# Substitutions in an antibody Fv designed against the copper chaperone PCu(A)C

Target, PCu(A)C from Pedobacter (possibly a single domain): MMKKFFLTVVFILTSGWAYSQQTKRTIDYQYFRNENSYYAYELFKNNDAEKNNQLMINFSVNVNYKKVDKIYIKSKDIEFKMKFKEREETVKTDNPEQKFFPIIFNGDDLVAMKLPCETQIIFKLDNGLQYTLPLNNCNIIEFMKKN

Starting Fv, with heavy (HC) and light (LC) chains each numbered sequentially: VH: EVQLQESGPSLVKPSQTLSLTCSVTGDSITSAAWSWIRKFPGNKLEYMGYIDADGDAFYHPSLKSRISITRDTSKNQYYLQLNSVTTEDTATYYCARYDLAYWGQGTSVTVSS VL: DIVLTQSPATLSVTPGDSVSLSCRASQSVDDSLHWYQQKSHESPRLLIKYADELESGIPSRFSGSGSGTDFTLSINSVETEDFGMYFCQQSEDDDKTFGGGTKLEIK

Modelled complex:
Amino acid sequence: MMKKFFLTVVFILTSGWAYSQQTKRTIDYQYFRNENSYYAYELFKNNDAEKNNQLMINFSVNVNYKKVDKIYIKSKDIEFKMKFKEREETVKTDNPEQKFFPIIFNGDDLVAMKLPCETQIIFKLDNGLQYTLPLNNCNIIEFMKKN
Amino acid sequence: EVQLQESGPSLVKPSQTLSLTCSVTGDSITSAAWSWIRKFPGNKLEYMGYIDADGDAFYHPSLKSRISITRDTSKNQYYLQLNSVTTEDTATYYCARYDLAYWGQGTSVTVSS
Amino acid sequence: DIVLTQSPATLSVTPGDSVSLSCRASQSVDDSLHWYQQKSHESPRLLIKYADELESGIPSRFSGSGSGTDFTLSINSVETEDFGMYFCQQSEDDDKTFGGGTKLEIK
């Protein structure tokens, strides 16, 4: 690995740029699509987050709404409310009618729910609509252990 | 519908081990985590601990030196052992699912000479 | 440990009265505060989860409010089957602490 003065400056700038490009690690991506409906989430980790246990979700749906009001994690009749915040990031999309809602939460809260591997995440919007997608709880637990 | 039922002795002598069984029907015990709770005379409730879906247990720190929670998945049962009991362990003991939405009927245990 | 303090310890009322029961936490539990009813010789029954969410099958005369450290369970027009013990319980940490209870009794 070269550490010379000029190459060190170039490598530091290049390494900083490369770290910025590698700040996102996708854990899972789930969606539903048919002719009239589309909704999805991407679950991921920013490596430069202030807290190691913070995870992010980008939620998208093809209807108008202002915010995700509540999120629940469910396995059969066992249901827990997920604590979350809207984060300040703007998620870009190629479809101007698609809405993204940027979520941040504590991954330890999911682990503490003690749910099985196959669970569901439920997004309840401020417009009264509700969307359910699969959530692989065991993938999250494994990710939290390694990171 | 999930149902829970406690069983075990109603009388235990001081210094002995209290052993209770929770029988679960309507779901597999490997699909959730499961708790033990007790209610003292005077209506004070104490959360004692749980066993998770993988069989790992958590214990309230005040009990950690003398409590054990285990399970038998083939019988769909989980168990409470409380060692070195005193009269202060006299209580009604409940098993419950981890979300505390389903409870057993409770079993009264007296610790007395 | 998070301590939950319920008041009053006993509340004597006539059926038809509306009442409020208080639960105060020693530190913030956000909305991770739940309410249970326990009648004589019965197990606890979940009424309200997450401060204000009515459990399925619970009468609408029960409601909850609050966040952080101060929480209230309200019963609009108490019925004879409502008499018994009421407990708050927190799920903010693994200790799952219960309050000391409020006894709702007939005057």
């Amino acid at each position: 690995m070269m550490k010379k003065f000029f190459l060190t400056v170039v490598f530091i700038l290049t390494s900083g740029w490369a770290y910025s490009q590698q700040t996102k690690r996708t854990i899972d991506y789930q969606y539903f699509r048919n002719e009239n409906s589309y909704y999805a989430y991407e679950l991921f980790k920013n490596n430069d987050a202030e807290k190691n246990n913070q995870l992010m979700i980008n939620f998208s749906v093809n209807v108008n709404y202002k915010k995700v009001d509540k999120i629940y994690i469910k396995s059969k009749d066992i249901e827990f409310k997920m604590k979350f915040k809207e984060r300040e990031e703007t998620v870009k999309t190629d479809n101007p009618e698609q809405k993204f809602f940027p979520i941040i939460f504590n991954g330890d809260d999911l682990v503490a729910m003690k749910l099985p591997c196959e669970t569901q995440i439920i997004f309840k919007l401020d417009n009264g609509l509700q969307y359910t997608l699969p959530l692989n709880n065991c993938n999250i637990i494994e990710f939290m252990k390694k990171n | 519908e999930v149902q829970l039922q406690e069983s075990g002795p109603s009388l235990v002598k001081p210094s002995q081990t209290l052993s209770l069984t929770c029988s679960v029907t309507g779901d597999s015990i490997t699909s959730a985590a499961w708790s033990w709770i007790r209610k003292f005379p005077g209506n004070k409730l104490e959360y004692m601990g749980y066993i998770d879906a993988d069989g790992d247990a958590f214990y309230h720190p005040s009990l950690k030196s003398r409590i054990s929670i285990t399970r038998d998945t083939s019988k769909n049962q989980y168990y409470l052992q409380l060692n070195s009991v005193t009269t202060e362990d006299t209580a009604t003991y409940y098993c419950a699912r981890y979300d505390l939405a389903y409870w057993g009927q409770g079993t009264s245990v007296t610790v007395s000479s | 440990d998070i301590v939950l303090t319920q008041s009053p310890a006993t509340l004597s009322v006539t059926p038809g009265d509306s009442v409020s029961l208080s639960c105060r936490a020693s530190q913030s539990v956000d909305d991770s505060l739940h309410w249970y009813q326990q009648k004589s010789h019965e197990s606890p029954r979940l009424l309200i989860k997450y401060a204000d969410e009515l459990e399925s099958g619970i009468p609408s005369r029960f409601s909850g409010s609050g966040s952080g450290t101060d929480f209230t369970l309200s019963i609009n027009s108490v019925e004879t089957e409502d008499f018994g013990m009421y407990f708050c319980q927190q799920s903010e940490d693994d200790d799952k602490t219960f309050g000391g209870g409020t006894k709702l009794e007939i005057k």

All structures and changes in binding described here were predicted by computation, not measured.

## Trial 1: HC serine 31 to methionine and LC tyrosine 50 to aspartate

Changing HC serine 31 to methionine and LC tyrosine 50 to aspartate gave a far poorer predicted binder than the starting design, which remained the incumbent. HC Ser31, in CDR-H1, had only grazed target Ile78 and Pro116. LC Tyr50, in CDR-L2, had packed against target Phe80 and Lys81 and hydrogen-bonded to the latter's backbone. The variant could not be placed reliably. Losing the aromatic ring was a plausible cause, although the methionine may have contributed.

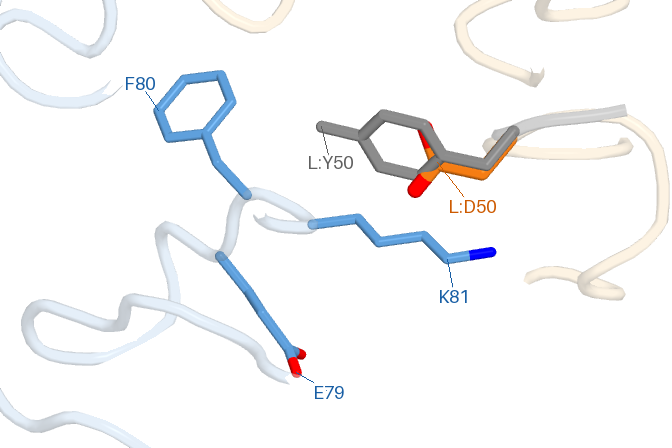
LC tyrosine 50 to aspartate, overlaid on the earlier pose near target Glu79, Phe80 and Lys81, with the old side chain gray, the new one orange and target residues blue. Dashes in these pictures mark polar contacts in a single prediction; the text counts only contacts that most of the models share.

## Trial 2: HC aspartate 99 to leucine

The substitution of HC aspartate 99 to leucine was predicted to be severely damaging and was discarded. In CDR-H3, Asp99 had rested against Ile78 and Phe80 on a target strand. Leucine would seem a natural partner for these hydrophobic residues, yet no dependable pose emerged. The aspartate's packing contacts did not explain its importance.

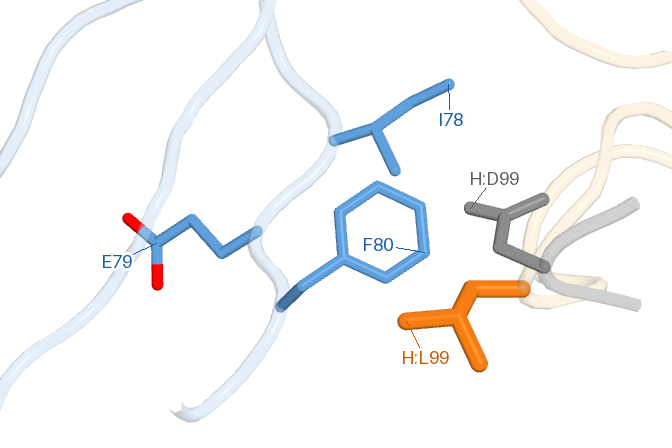
HC aspartate 99 to leucine, with target Ile78, Glu79 and Phe80.

## Trial 3: HC tyrosine 50 to arginine and HC tyrosine 98 to proline

With HC tyrosine 50 to arginine and HC tyrosine 98 to proline, the modelled interaction became much weaker, and the incumbent stayed. Both tyrosines, in CDR-H2 and CDR-H3 respectively, had packed against target Lys114. HC Tyr98 had also contacted target Met113 and hydrogen-bonded to the backbone of the neighbouring helical Ala112. The variant's binding mode was uncertain. Arginine could repel the lysine, while proline could distort CDR-H3, and their effects could not be separated.

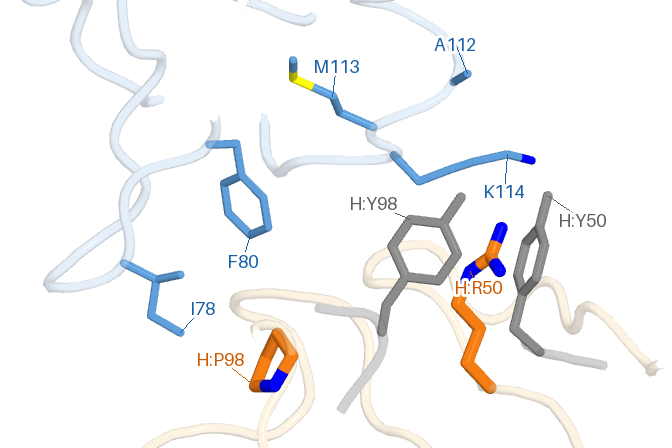
HC tyrosine 50 to arginine and tyrosine 98 to proline, with target Ile78, Phe80, Ala112, Met113 and Lys114.

## Trial 4: HC serine 31 to glutamine and LC aspartate 30 to methionine

Pairing HC serine 31 to glutamine with LC aspartate 30 to methionine produced a much poorer predicted binder, so neither was kept. LC Asp30, in CDR-L1, had packed against target Lys83 and formed a salt bridge with it, which neutral methionine cannot do. Glutamine added bulk where HC Ser31 had skimmed the target. Either might explain why no convincing pose was found.

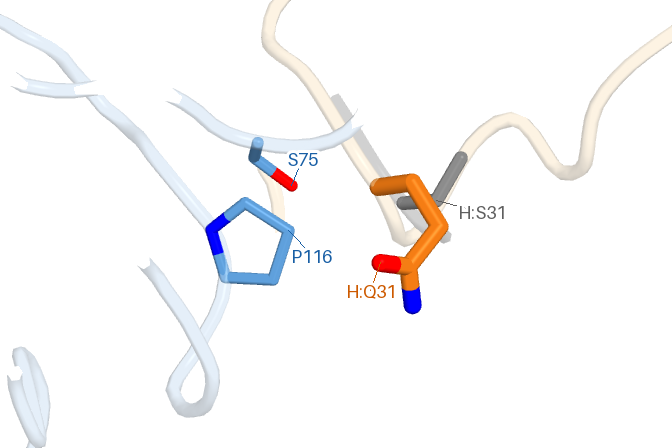
HC serine 31 to glutamine, overlaid on the earlier pose near target Ser75 and Pro116.

## Trial 5: LC aspartate 31 to proline and LC serine 32 to glutamine

The modelled interaction weakened with LC aspartate 31 to proline and LC serine 32 to glutamine, and both CDR-L1 substitutions were dropped. LC Asp31 had formed a salt bridge with target Lys81, whereas proline made no lasting contact. LC Ser32 had only brushed target Lys83, while glutamine hydrogen-bonded to target Asp69, including its backbone, in a different pose. The new bonds apparently did not compensate for disrupting the original arrangement.

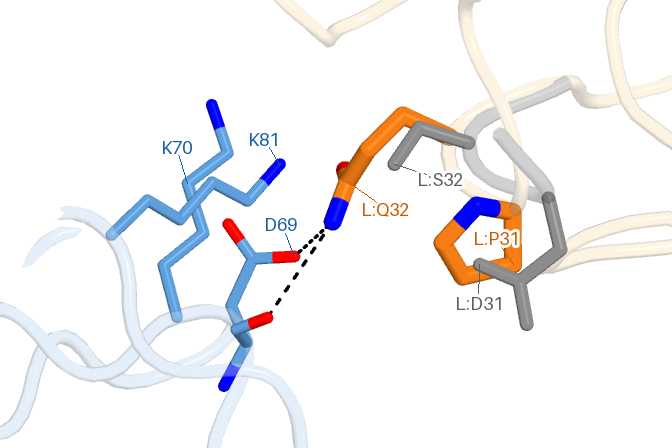
LC aspartate 31 to proline and serine 32 to glutamine, with the old binder overlaid on the new pose near target Asp69, Lys70 and Lys81.

## Trial 6: HC aspartate 99 to asparagine

Changing HC aspartate 99 to asparagine was predicted to be highly damaging, leaving the incumbent in place. Asparagine keeps nearly the same shape, but the packing against target Ile78 and Phe80 gave way to an unresolved pose. Together with the leucine result, this suggested that the carboxylate itself mattered, although it formed no salt bridge with the target.

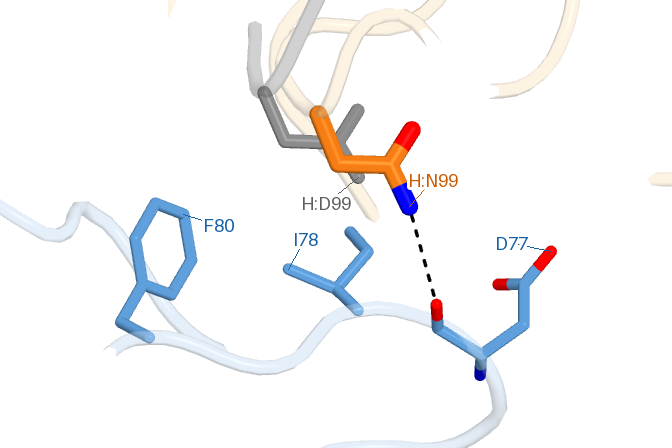
HC aspartate 99 to asparagine, with target Asp77, Ile78 and Phe80.

## Trial 7: HC aspartate 27 to tyrosine and LC serine 32 to isoleucine

Combining HC aspartate 27 to tyrosine with LC serine 32 to isoleucine was predicted to be advantageous, and this variant became the incumbent. At HC position 27, in CDR-H1, a salt bridge with target Lys76 was exchanged for packing against both Lys76 and Ile78. An aromatic ring can cover a lysine's hydrocarbon stem and an adjacent hydrophobic side chain, which may be worth more than an exposed ion pair. LC Ile32 made no persistent target contact, and LC Asp30 lost its packing against target Lys83. The contacts pointed toward the tyrosine, but neither substitution was tested alone.

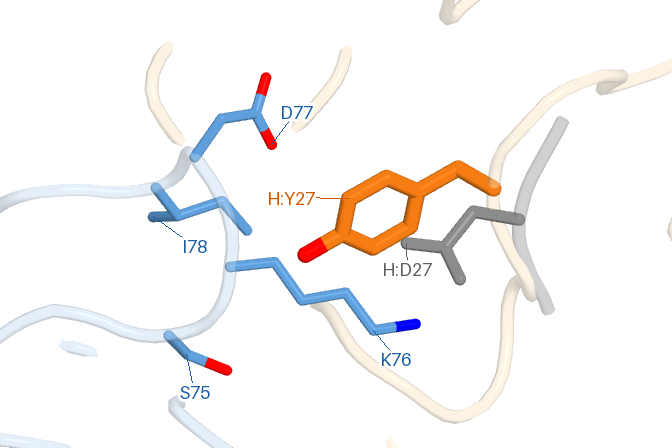
HC aspartate 27 to tyrosine, with target Ser75, Lys76, Asp77 and Ile78.

## Trial 8: HC arginine 97 to asparagine

Against the new incumbent, HC arginine 97 to asparagine made the modelled interaction far weaker and was rejected. From CDR-H3, Arg97 had formed a salt bridge with target Asp77 and packed against target Ile78. Short, neutral asparagine probably could do neither job, consistent with the lack of a trustworthy pose.

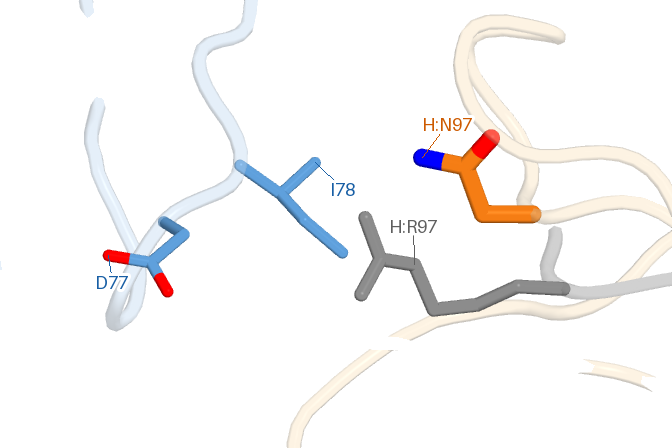
HC arginine 97 to asparagine, with target Asp77 and Ile78.

## Trial 9: HC aspartate 99 to lysine

A far poorer predicted binder resulted from HC aspartate 99 to lysine, so the aspartate stayed. The substitution reversed the charge beside target Ile78 and Phe80, and the complex could not be modelled with confidence. Hydrophobic, neutral polar and positive replacements had now fared alike, perhaps because the carboxylate supported CDR-H3 or complemented the lysine-rich target surface.

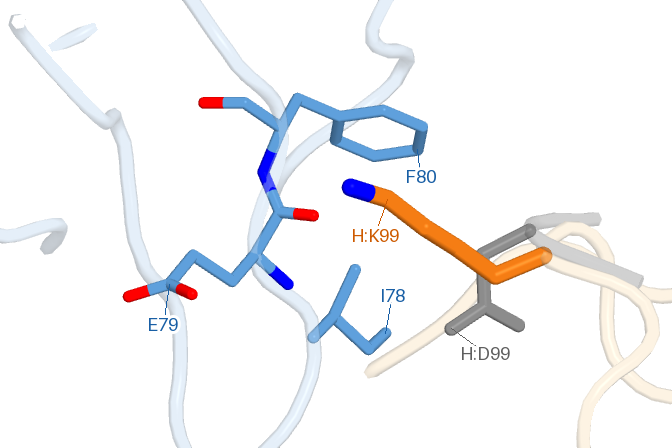
HC aspartate 99 to lysine, overlaid on the earlier pose near target Ile78, Glu79 and Phe80.

## Trial 10: HC serine 31 to isoleucine

On its own, HC serine 31 to isoleucine was predicted to be damaging and was not retained. Serine had lightly touched target Lys76, Ile78 and Pro116, while isoleucine packed against Lys76. The added packing left the decline unexplained. A preference for a small residue here would fit this result and the earlier methionine and glutamine variants, though those carried second substitutions.

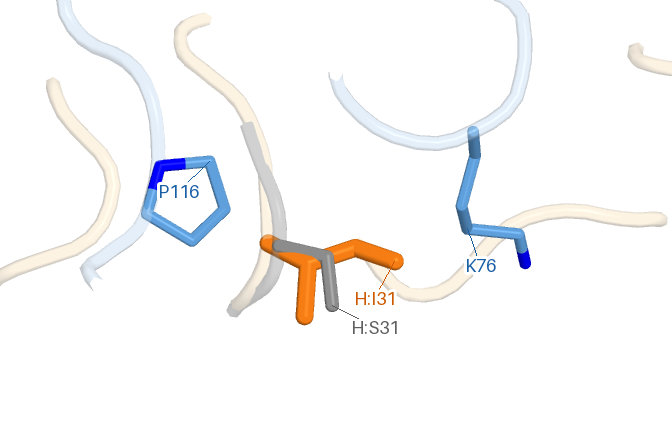
HC serine 31 to isoleucine, with target Lys76 and Pro116.

## Trial 11: HC tyrosine 27 to histidine and HC aspartate 99 to threonine

Introducing HC tyrosine 27 to histidine and HC aspartate 99 to threonine greatly weakened the modelled interaction, and the incumbent stood. Histidine offered a smaller, more polar ring where tyrosine had covered target Lys76 and Ile78, and threonine removed the carboxylate beside target Ile78 and Phe80. No reliable pose remained. Since every earlier replacement of HC Asp99 had done the same, the trial said little about histidine.

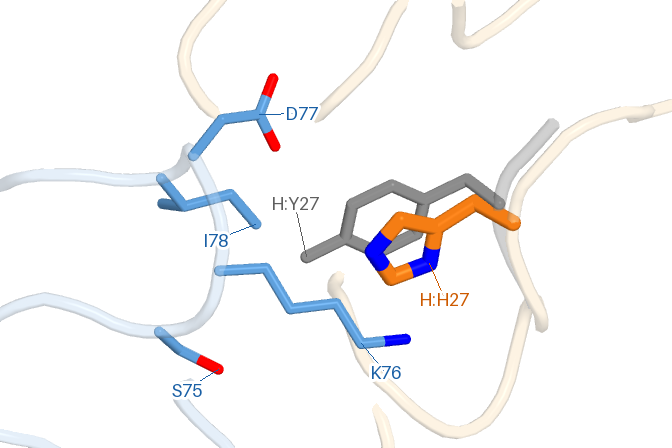
HC tyrosine 27 to histidine, overlaid on the earlier pose near target Ser75, Lys76, Asp77 and Ile78.

## Trial 12: HC tyrosine 50 to lysine

The substitution of HC tyrosine 50 to lysine yielded a much poorer predicted binder and was set aside. The ring that had packed against target Lys114 became a flexible, positively charged chain, and the pose became uncertain. As with arginine in trial 3, lost packing and charge repulsion were both plausible causes, but here the effect belonged to this position alone.

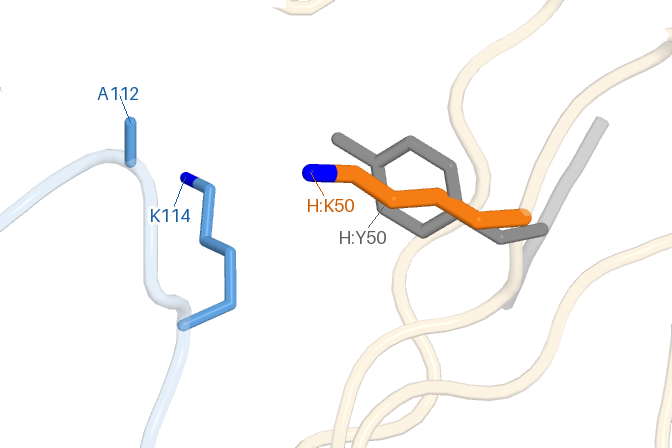
HC tyrosine 50 to lysine, with target Ala112 and Lys114.

## Trial 13: LC aspartate 31 to asparagine and LC tyrosine 50 to arginine

Together, LC aspartate 31 to asparagine and LC tyrosine 50 to arginine were predicted to be severely damaging, and neither was carried forward. Both original residues had engaged target Lys81, the aspartate through a salt bridge and the tyrosine through packing and a backbone hydrogen bond. The variant had no well-defined pose. Removing an acid, adding a positive charge and losing the ring against target Phe80 could all have contributed.

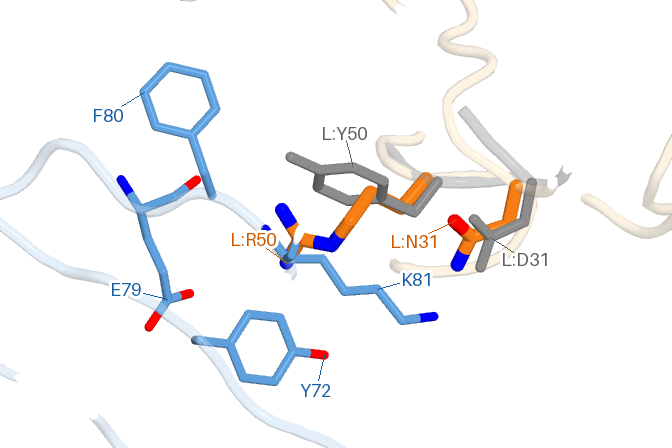
LC aspartate 31 to asparagine and tyrosine 50 to arginine, overlaid on the earlier pose near target Tyr72, Glu79, Phe80 and Lys81.

## Trial 14: HC tyrosine 27 to arginine and HC alanine 32 to proline

The modelled interaction was far weaker with HC tyrosine 27 to arginine and HC alanine 32 to proline, so the incumbent was unchanged. HC Arg27 formed a salt bridge with target Asp77 in place of the tyrosine's packing against Lys76 and Ile78. HC Pro32 packed against target Ile78, where alanine had only grazed Ile78 and Lys114. Losing the ring or constraining CDR-H1 with proline may have outweighed these new contacts.

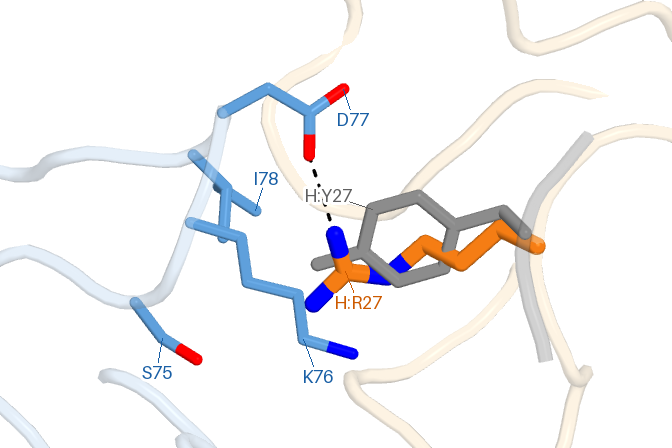
HC tyrosine 27 to arginine, with target Ser75, Lys76, Asp77 and Ile78.

## Trial 15: HC tyrosine 102 to lysine

Changing HC tyrosine 102 to lysine gave a better predicted binder, which became the incumbent. This CDR-H3 tyrosine had hydrogen-bonded to target Asp77 in the starting design, but by this stage made only marginal contact with it, as did the lysine. Direct contacts therefore did not explain the gain. Longer-range attraction to the aspartate was one possibility.

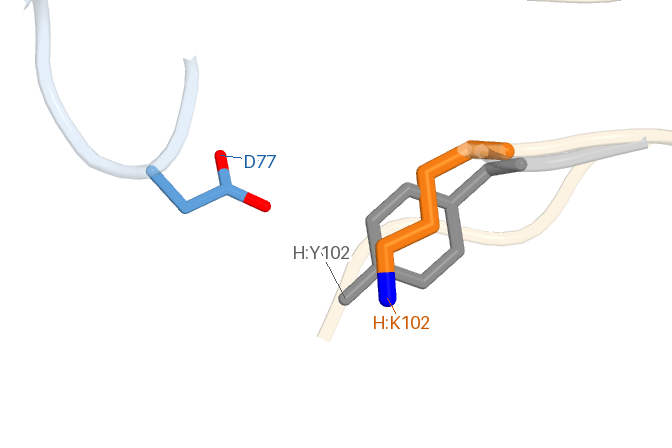
HC tyrosine 102 to lysine, with target Asp77.

## The final design

The best design carried HC aspartate 27 to tyrosine, HC tyrosine 102 to lysine and LC serine 32 to isoleucine. It was a far better predicted binder than the starting Fv, with a confidently modelled interface.

Final sequence: VH: EVQLQESGPSLVKPSQTLSLTCSVTGYSITSAAWSWIRKFPGNKLEYMGYIDADGDAFYHPSLKSRISITRDTSKNQYYLQLNSVTTEDTATYYCARYDLAKWGQGTSVTVSS VL: DIVLTQSPATLSVTPGDSVSLSCRASQSVDDILHWYQQKSHESPRLLIKYADELESGIPSRFSGSGSGTDFTLSINSVETEDFGMYFCQQSEDDDKTFGGGTKLEIK

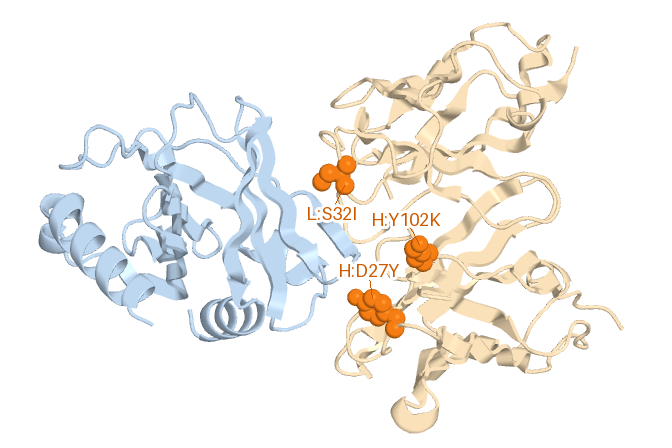
The final complex, with the target pale blue, the binder pale orange and side chains differing from the start as orange spheres.

## What the target wants from a binder

The predictions favored aromatic rings against the target's lysines and nearby hydrophobic residues: HC Tyr27 on Lys76 and Ile78, HC Tyr50 and Tyr98 around Lys114, and LC Tyr50 on Phe80 and Lys81. Of these, only HC Tyr50 was varied alone.

Complementary charges completed the modelled interface. Target Asp77 was best served by a salt bridge from HC Arg97, with HC Lys102 nearby. LC Asp30 paired with target Lys83, and LC Asp31 with target Lys81. Two untested residues also formed salt bridges, LC Glu53 with target Lys70 and Lys81, and framework LC Lys49 with target Glu79.

The predictions favored keeping aspartate at HC position 99, despite its hydrophobic neighbours, and small serine at HC position 31. They argued against trading the packing tyrosines for charged residues or removing the charges that formed the retained salt bridges. Every proline-containing variant also fared worse, although always alongside a second substitution, and a new contact did not by itself guarantee stronger predicted binding.